Editing a minibinder against a D-serine dehydratase-like protein

The target is a D-serine dehydratase-like domain-containing protein from Leifsonia.

Target sequence: MTLTRIIPTLRCSIPEPLDATRWPAHTHPTTTDVVIAGVSLVRLADWCTTPCVHTDDDAAAVVTAVTNVTRHPGGGLDVELDADLRTIAAETSQARLIGRASPAPLCAVHAGPRLMDLPADLHPGDLVALPAHGPVTLGQVDPHRHASSGAATAEPAGHCGR

Starting binder sequence: SEEAARNAQDLRIYLLLKRGVIHSVNRPKRFSREEMRRRLDAVSEGELRRYFTEEEIRELRRLMRQ

Structure prediction before any mutation:
Amino acid sequence: MTLTRIIPTLRCSIPEPLDATRWPAHTHPTTTDVVIAGVSLVRLADWCTTPCVHTDDDAAAVVTAVTNVTRHPGGGLDVELDADLRTIAAETSQARLIGRASPAPLCAVHAGPRLMDLPADLHPGDLVALPAHGPVTLGQVDPHRHASSGAATAEPAGHCGR
Amino acid sequence: SEEAARNAQDLRIYLLLKRGVIHSVNRPKRFSREEMRRRLDAVSEGELRRYFTEEEIRELRRLMRQ
Repeated sequence: MTLTRIIPTLRCSIPEPLDATRWPAHTHPTTTDVVIAGVSLVRLADWCTTPCVHTDDDAAAVVTAVTNVTRHPGGGLDVELDADLRTIAAETSQARLIGRASPAPLCAVHAGPRLMDLPADLHPGDLVALPAHGPVTLGQVDPHRHASSGAATAEPAGHCGR
Repeated sequence: SEEAARNAQDLRIYLLLKRGVIHSVNRPKRFSREEMRRRLDAVSEGELRRYFTEEEIRELRRLMRQ
């Protein structure tokens, strides 16, 4: 439990701590960003668009965008992400908002079966960074890998877009 | 300077993309090799050594020649 979880408005002044052992070497947070070996993940997403990956031998960082937000029936939020996290060892407990500092309290955020603690004011276009046990290949996070490689017309359950 | 720091950030992203450390699913909205060469030239040799090792500088120059 950290001060920024207890007093969420501090997140605008003090970076939310991260567990550096879960991220690539030389990772540190700022109030709006994660920097890996001198590389801003916000800048990386601007350069590369999302999803994008910074990978190391032992760990990776994935940057993904929120593409849709709806209220979860059990409280918190349901979101859609533009990265496919199903085939990687994502550390969703380490997921964090980048690109802006949010004063909102954390809430349960569901991305399919994945559960994260993220600010309750998430909206489409927000960037989320999270570590994974690495390395992570390019194709592992591609949301279209399954759709383009042989998918018939899929059932539209995931297309509701709430 | 701030401009030198921004140029160094972009050059580092370019270098890491070429080394396969950074991956993108989409085609990057990235500067061309010619633009990266211009950014490399805009940073003095002394400034480059503040941000990059000699090996990294050699690799950046090699990439710009291709």

Every structure and binding outcome here comes from computation rather than experiment.

The first variant makes the binder edit H23→V, which is predicted to strengthen the interaction with the target. This loop position keeps its backbone hydrogen bond with target V53 and its contact with target L138, while its side chain trades target T55 for V53. Valine favors an extended backbone, which may suit pairing with this target strand. The variant becomes the reference, the best design so far and the base for further edits.

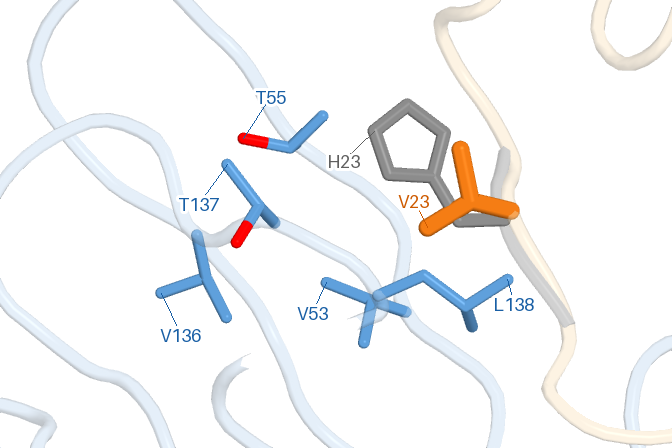
H23→V, with the old side chain gray, the new one orange, and target residues including V53, T55 and L138 blue. Throughout, dashed lines are the polar contacts of just the one model drawn; only those that persist from model to model count as bonds in the text.

Against the target, the D10→S form is predicted to perform worse than the reference. In the binder's first helix, D10 makes a salt bridge with target R43 and a hydrogen bond to target W47. Short, neutral serine still touches W47 but makes neither bond, a plausible cost in this pose. The edit is dropped.

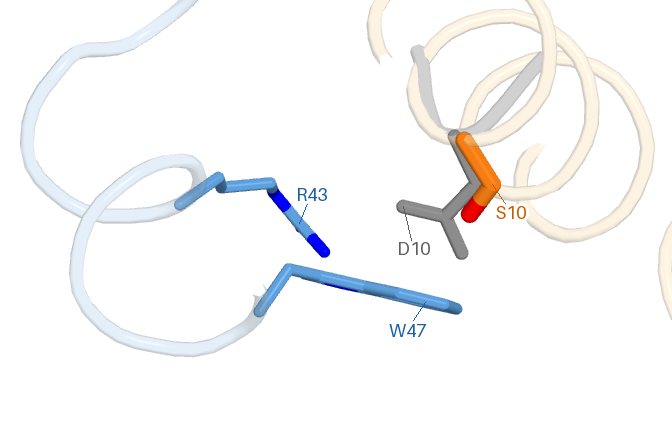
D10→S beside target R43 and W47.

For V25→P, the computed binding verdict is favorable. Proline has no backbone NH, and this loop position loses its backbone hydrogen bond with target P51. It still rests against target P51 and D142, and exchanges L138 for V141. A stiffer loop may repay the lost bond. This variant becomes the reference.

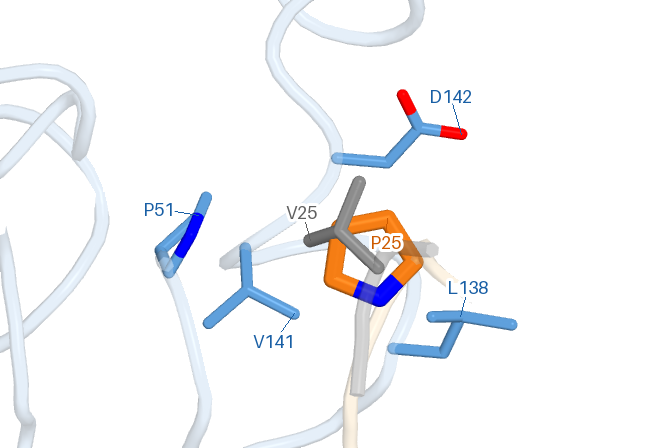
V25→P among target P51, L138, V141 and D142.

V23→Q, placed in the reference, shifts predicted binding unfavorably. Glutamine keeps the backbone pairing with target V53, but replaces nonpolar contact with target L138 by a hydrogen bond to its backbone. Here, that bond may not cover the cost of ordering a flexible, polar side chain. Valine stays.

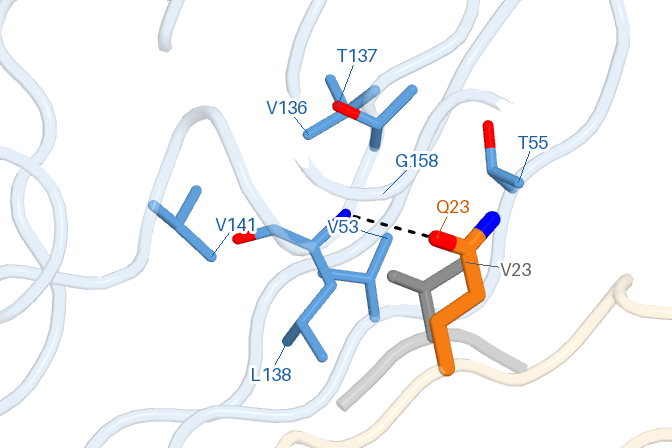
V23→Q near target V53, T55 and L138.

Following N7→F, L17→M and V23→Q together, predicted affinity decreases. In the first helix, position 7 has no lasting target contact with either side chain, while position 17 moves from target W47 to C48. Binder Q23 again bonds to the backbone of target L138, and binder R30 loses target W47. The glutamine may contribute, given its result alone, but the other edits are not isolated. None is kept.

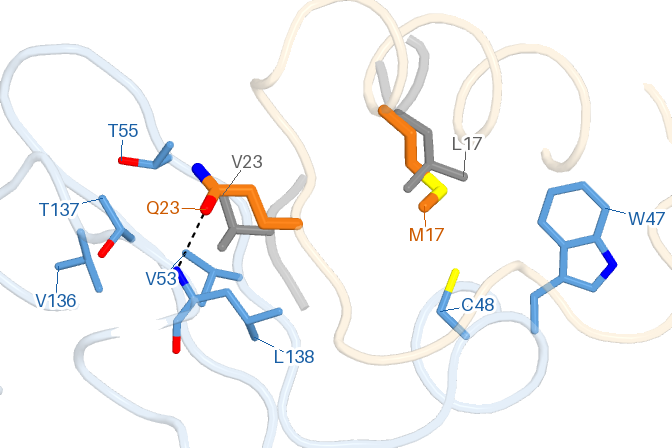
V23→Q and L17→M with target W47, C48, V53 and L138.

Here is the call for D10→E, V23→Q and M64→A: predicted binding is up. Binder E10 lies against target W47 without aspartate's hydrogen bond or its salt bridge to target R43. Binder Q23 bonds to the backbone of target L138 and touches target H159, while position 64, in the fourth helix, has no steady contact before or after. The pose shifts, bringing binder R6 and Q9 onto target W47 and binder P25 onto target T50. This new fit may explain why the glutamine and the missing salt bridge are now tolerated, though no single edit can claim the gain. All three enter the reference.

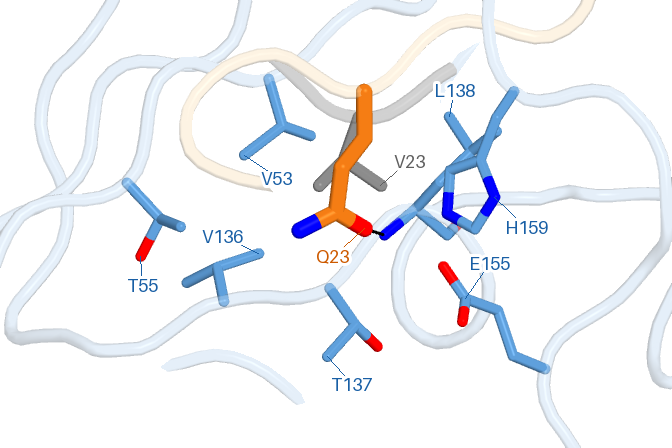
V23→Q with target V53, L138 and H159.

The thing to know about Q9→F is that it greatly weakens the modelled interaction. Binder Q9, in the first helix, hydrogen-bonds to the backbone of target G38. Phenylalanine keeps target R43 and W47 and adds V39, but cannot make that bond, and binder I13 loses target W47. The site seems to need a polar group more than extra bulk. The reference is unchanged.

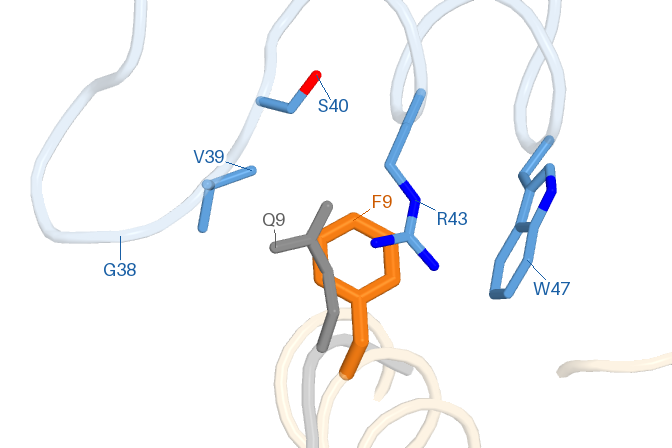
Q9→F beside target G38, V39, R43 and W47.

The form carrying Q23→R, P25→S and R30→E performs far worse than the reference in prediction. The original loop residues engage target V53, L138, T50 and W47, but the variant cannot be placed reliably on the target. Disturbing several anchors together may be too much, although there are no trustworthy new contacts to show which matters. The edits are discarded.

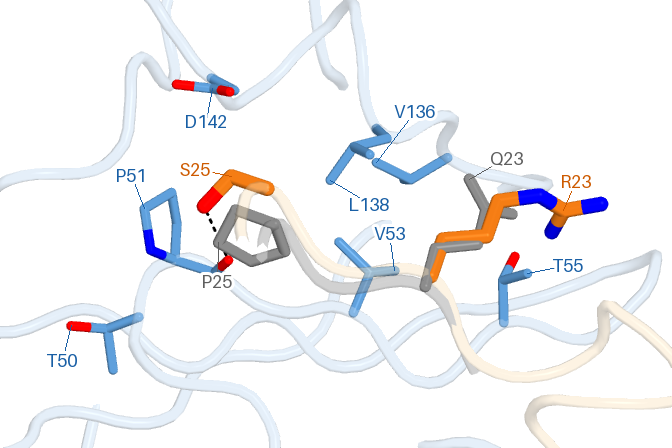
Q23→R and P25→S with target T50, P51, V53 and L138.

Looking at K18→A, the predicted binding verdict is neutral. Neither side chain at this first-helix position holds a target contact, which probably explains the tolerance, even though binder P25 slips off target T50. The reference keeps lysine.

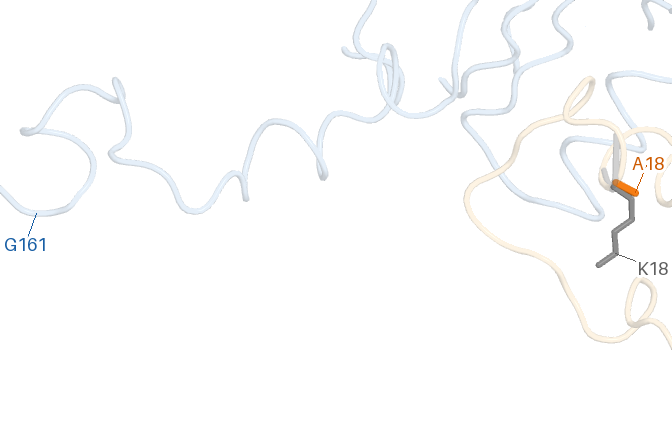
K18→A with target G161.

L17→M, I22→K and Q23→I, placed in the reference, shift predicted binding sharply downward. Beforehand, binder L17 has no steady contact, I22 sits against target L44, and Q23 bonds to target V53 and L138. Afterward, no dependable pose emerges. A charged lysine facing nonpolar L44 is a reasonable suspect, but it is not tested alone. The reference stands.

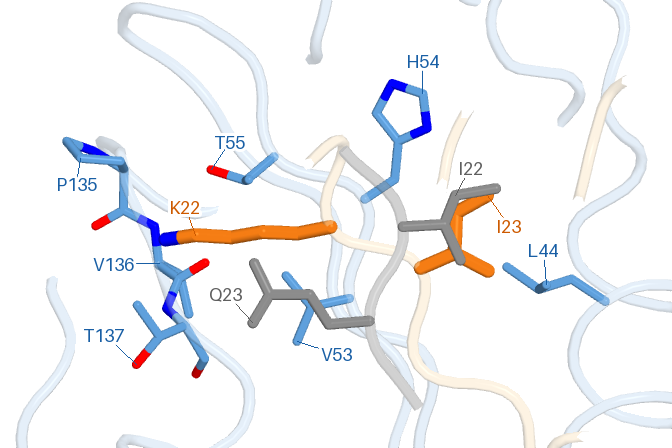
Q23→I and I22→K laid onto the earlier design's pose, with target L44, V53, H54 and T55.

After I13→V, V21→M and F31→L, expected affinity falls below that of the reference. Binder V13, in the first helix, still reaches target V39, L44 and W47. In the loop, M21 keeps the backbone bond with target T55 but loses target H54. Binder L31 only grazes target C48, where phenylalanine covers both W47 and C48. Looser nonpolar packing may be responsible, and the set is dropped.

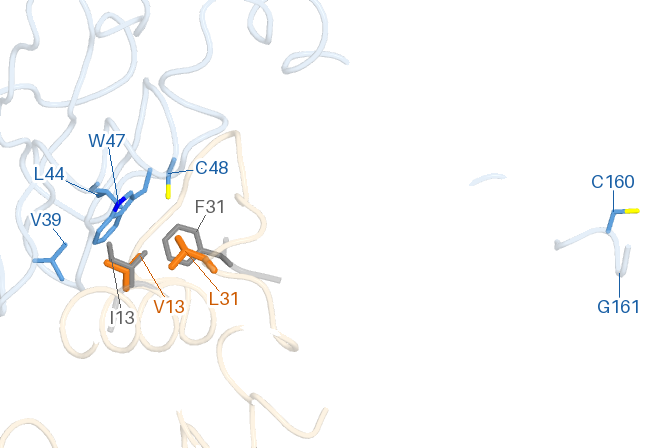
I13→V and F31→L with target V39, L44, W47 and C48.

The call for Y14→F is that computed binding is about flat. This first-helix position makes no persistent target contact with or without its hydroxyl, so the interface appears to have little use for that group. Tyrosine remains.

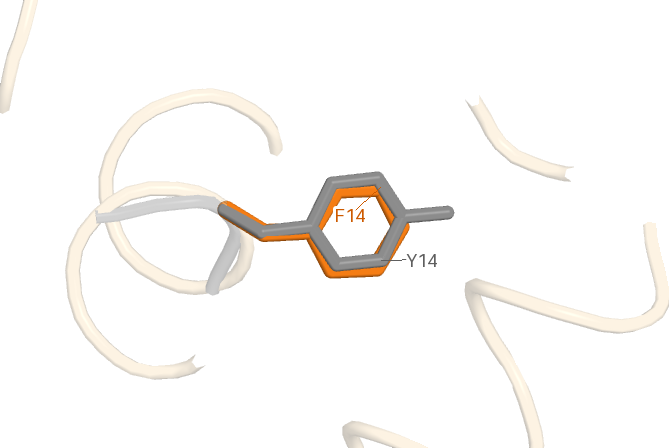
Y14→F, with no target residue close enough to draw.

I13→L is predicted to weaken the interaction severely. Isoleucine touches target V39, L44 and W47, whereas leucine loses V39. Binder R6, P25 and F31 also lose contacts, while I22 and P28 gain some. The two side chains are the same size but branch at different carbons, so shape seems to matter here beyond hydrophobicity. Isoleucine is retained.

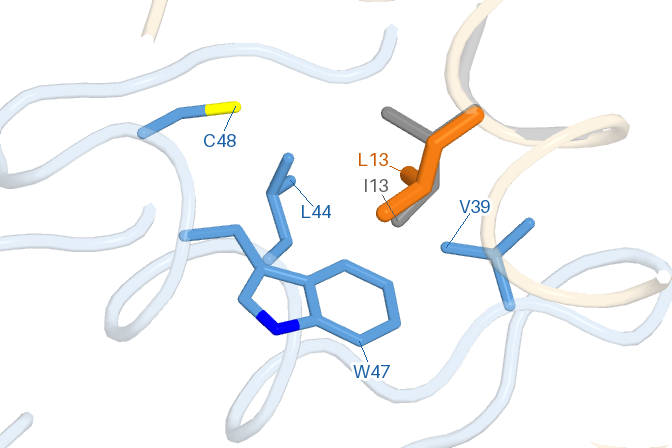
I13→L among target V39, L44, W47 and C48.

Against the target, the form with K29→E, Y51→E and L63→I is predicted to outperform the reference. These binder positions lie in the loop, third helix and fourth helix, respectively, and none steadily touches the target before or after. The binder becomes more negative, but the contacts do not explain the gain. This variant becomes the reference.

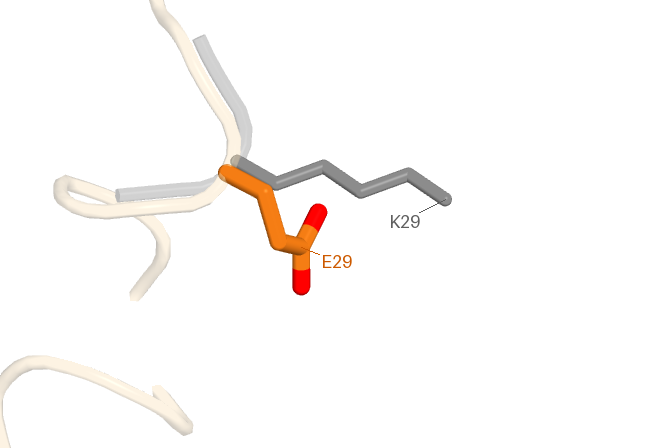
K29→E, with no target residue near enough to show.

For E10→M, R12→M and L17→E, all in the first helix, the modelled binding verdict is strongly unfavorable. Position 10 still touches target W47, position 12 keeps target V39 but loses G38, and position 17 remains without a steady partner. Farther away, binder P25 and N26 lose target T49, and binder F31 loses target C48. The helix edits may together unsettle the loop, and none is carried forward.

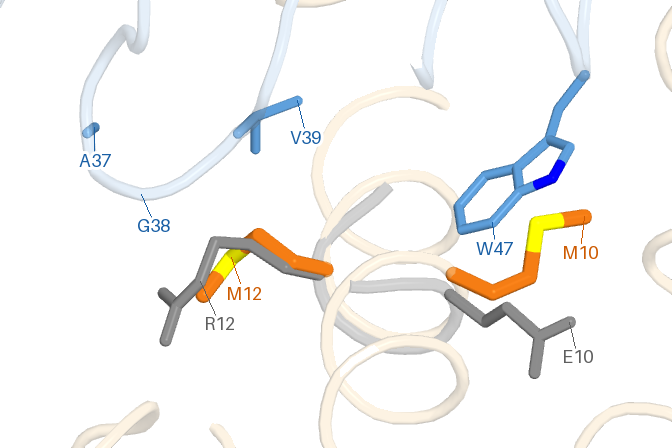
R12→M and E10→M with target G38, V39 and W47.

Q23→H, P25→V and E51→Y, which restore starting residues, shift predicted binding far below the reference. Binder H23 touches target T55 and L138 but lacks glutamine's bond to the L138 backbone. Binder V25 regains its backbone bond with target P51 while leaving T49 and T50, and binder position 51 stays out of contact. Binder R6 and Q9 also lose target W47, suggesting that the old residues suit the shifted pose poorly. The variant is set aside.

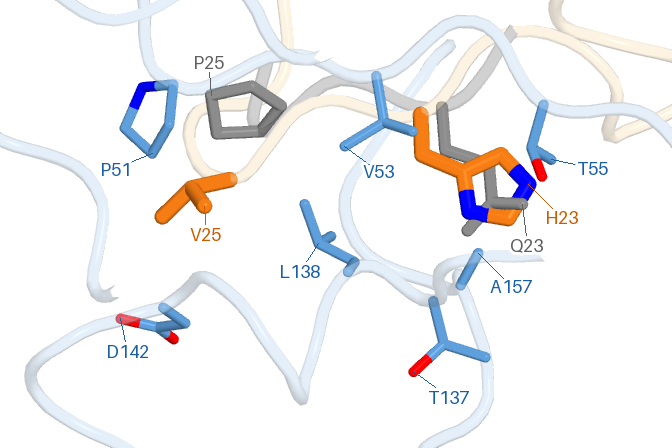
Q23→H and P25→V with target P51, V53, T55 and L138.

The best design overall is the reference formed by adding K29→E, Y51→E and L63→I. Relative to the start, it also carries D10→E, H23→Q, V25→P and M64→A. It is predicted to bind far better than the starting binder, with a confidently modelled interface.

Final binder sequence: SEEAARNAQELRIYLLLKRGVIQSPNRPERFSREEMRRRLDAVSEGELRREFTEEEIRELRRIARQ

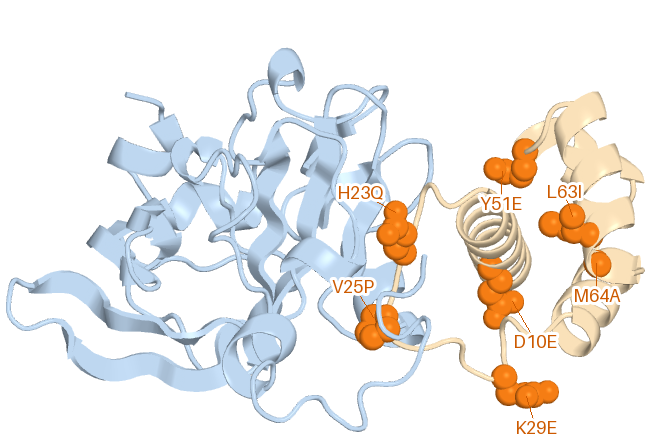
The final complex, with the target pale blue, the binder pale orange, and side chains that differ from the start as orange spheres.

The predictions favor a binder that surrounds target W47, here with R6, Q9, E10, I13, R30 and F31. The clearest preferences are isoleucine at binder position 13, spanning target V39, L44 and W47, and a hydrogen-bonding glutamine at position 9, reaching the backbone of target G38 and S40. Support for keeping binder R12, nonpolar I22 and aromatic F31 comes only from combined edits.

Along the binder loop, the predictions favor backbone pairing of positions 21 and 23 with target T55 and V53, proline at 25, and a hydrogen bond from N26 to target T49. Binder positions 10 and 23 depend on context: single edits favor aspartate and valine, yet glutamate and glutamine serve in the shifted pose. Binder positions 14 and 18 tolerate the edits tried. The changes to avoid are phenylalanine at 9, leucine at 13, serine at 10 and, less certainly, a charge at 22 or a smaller side chain at 31.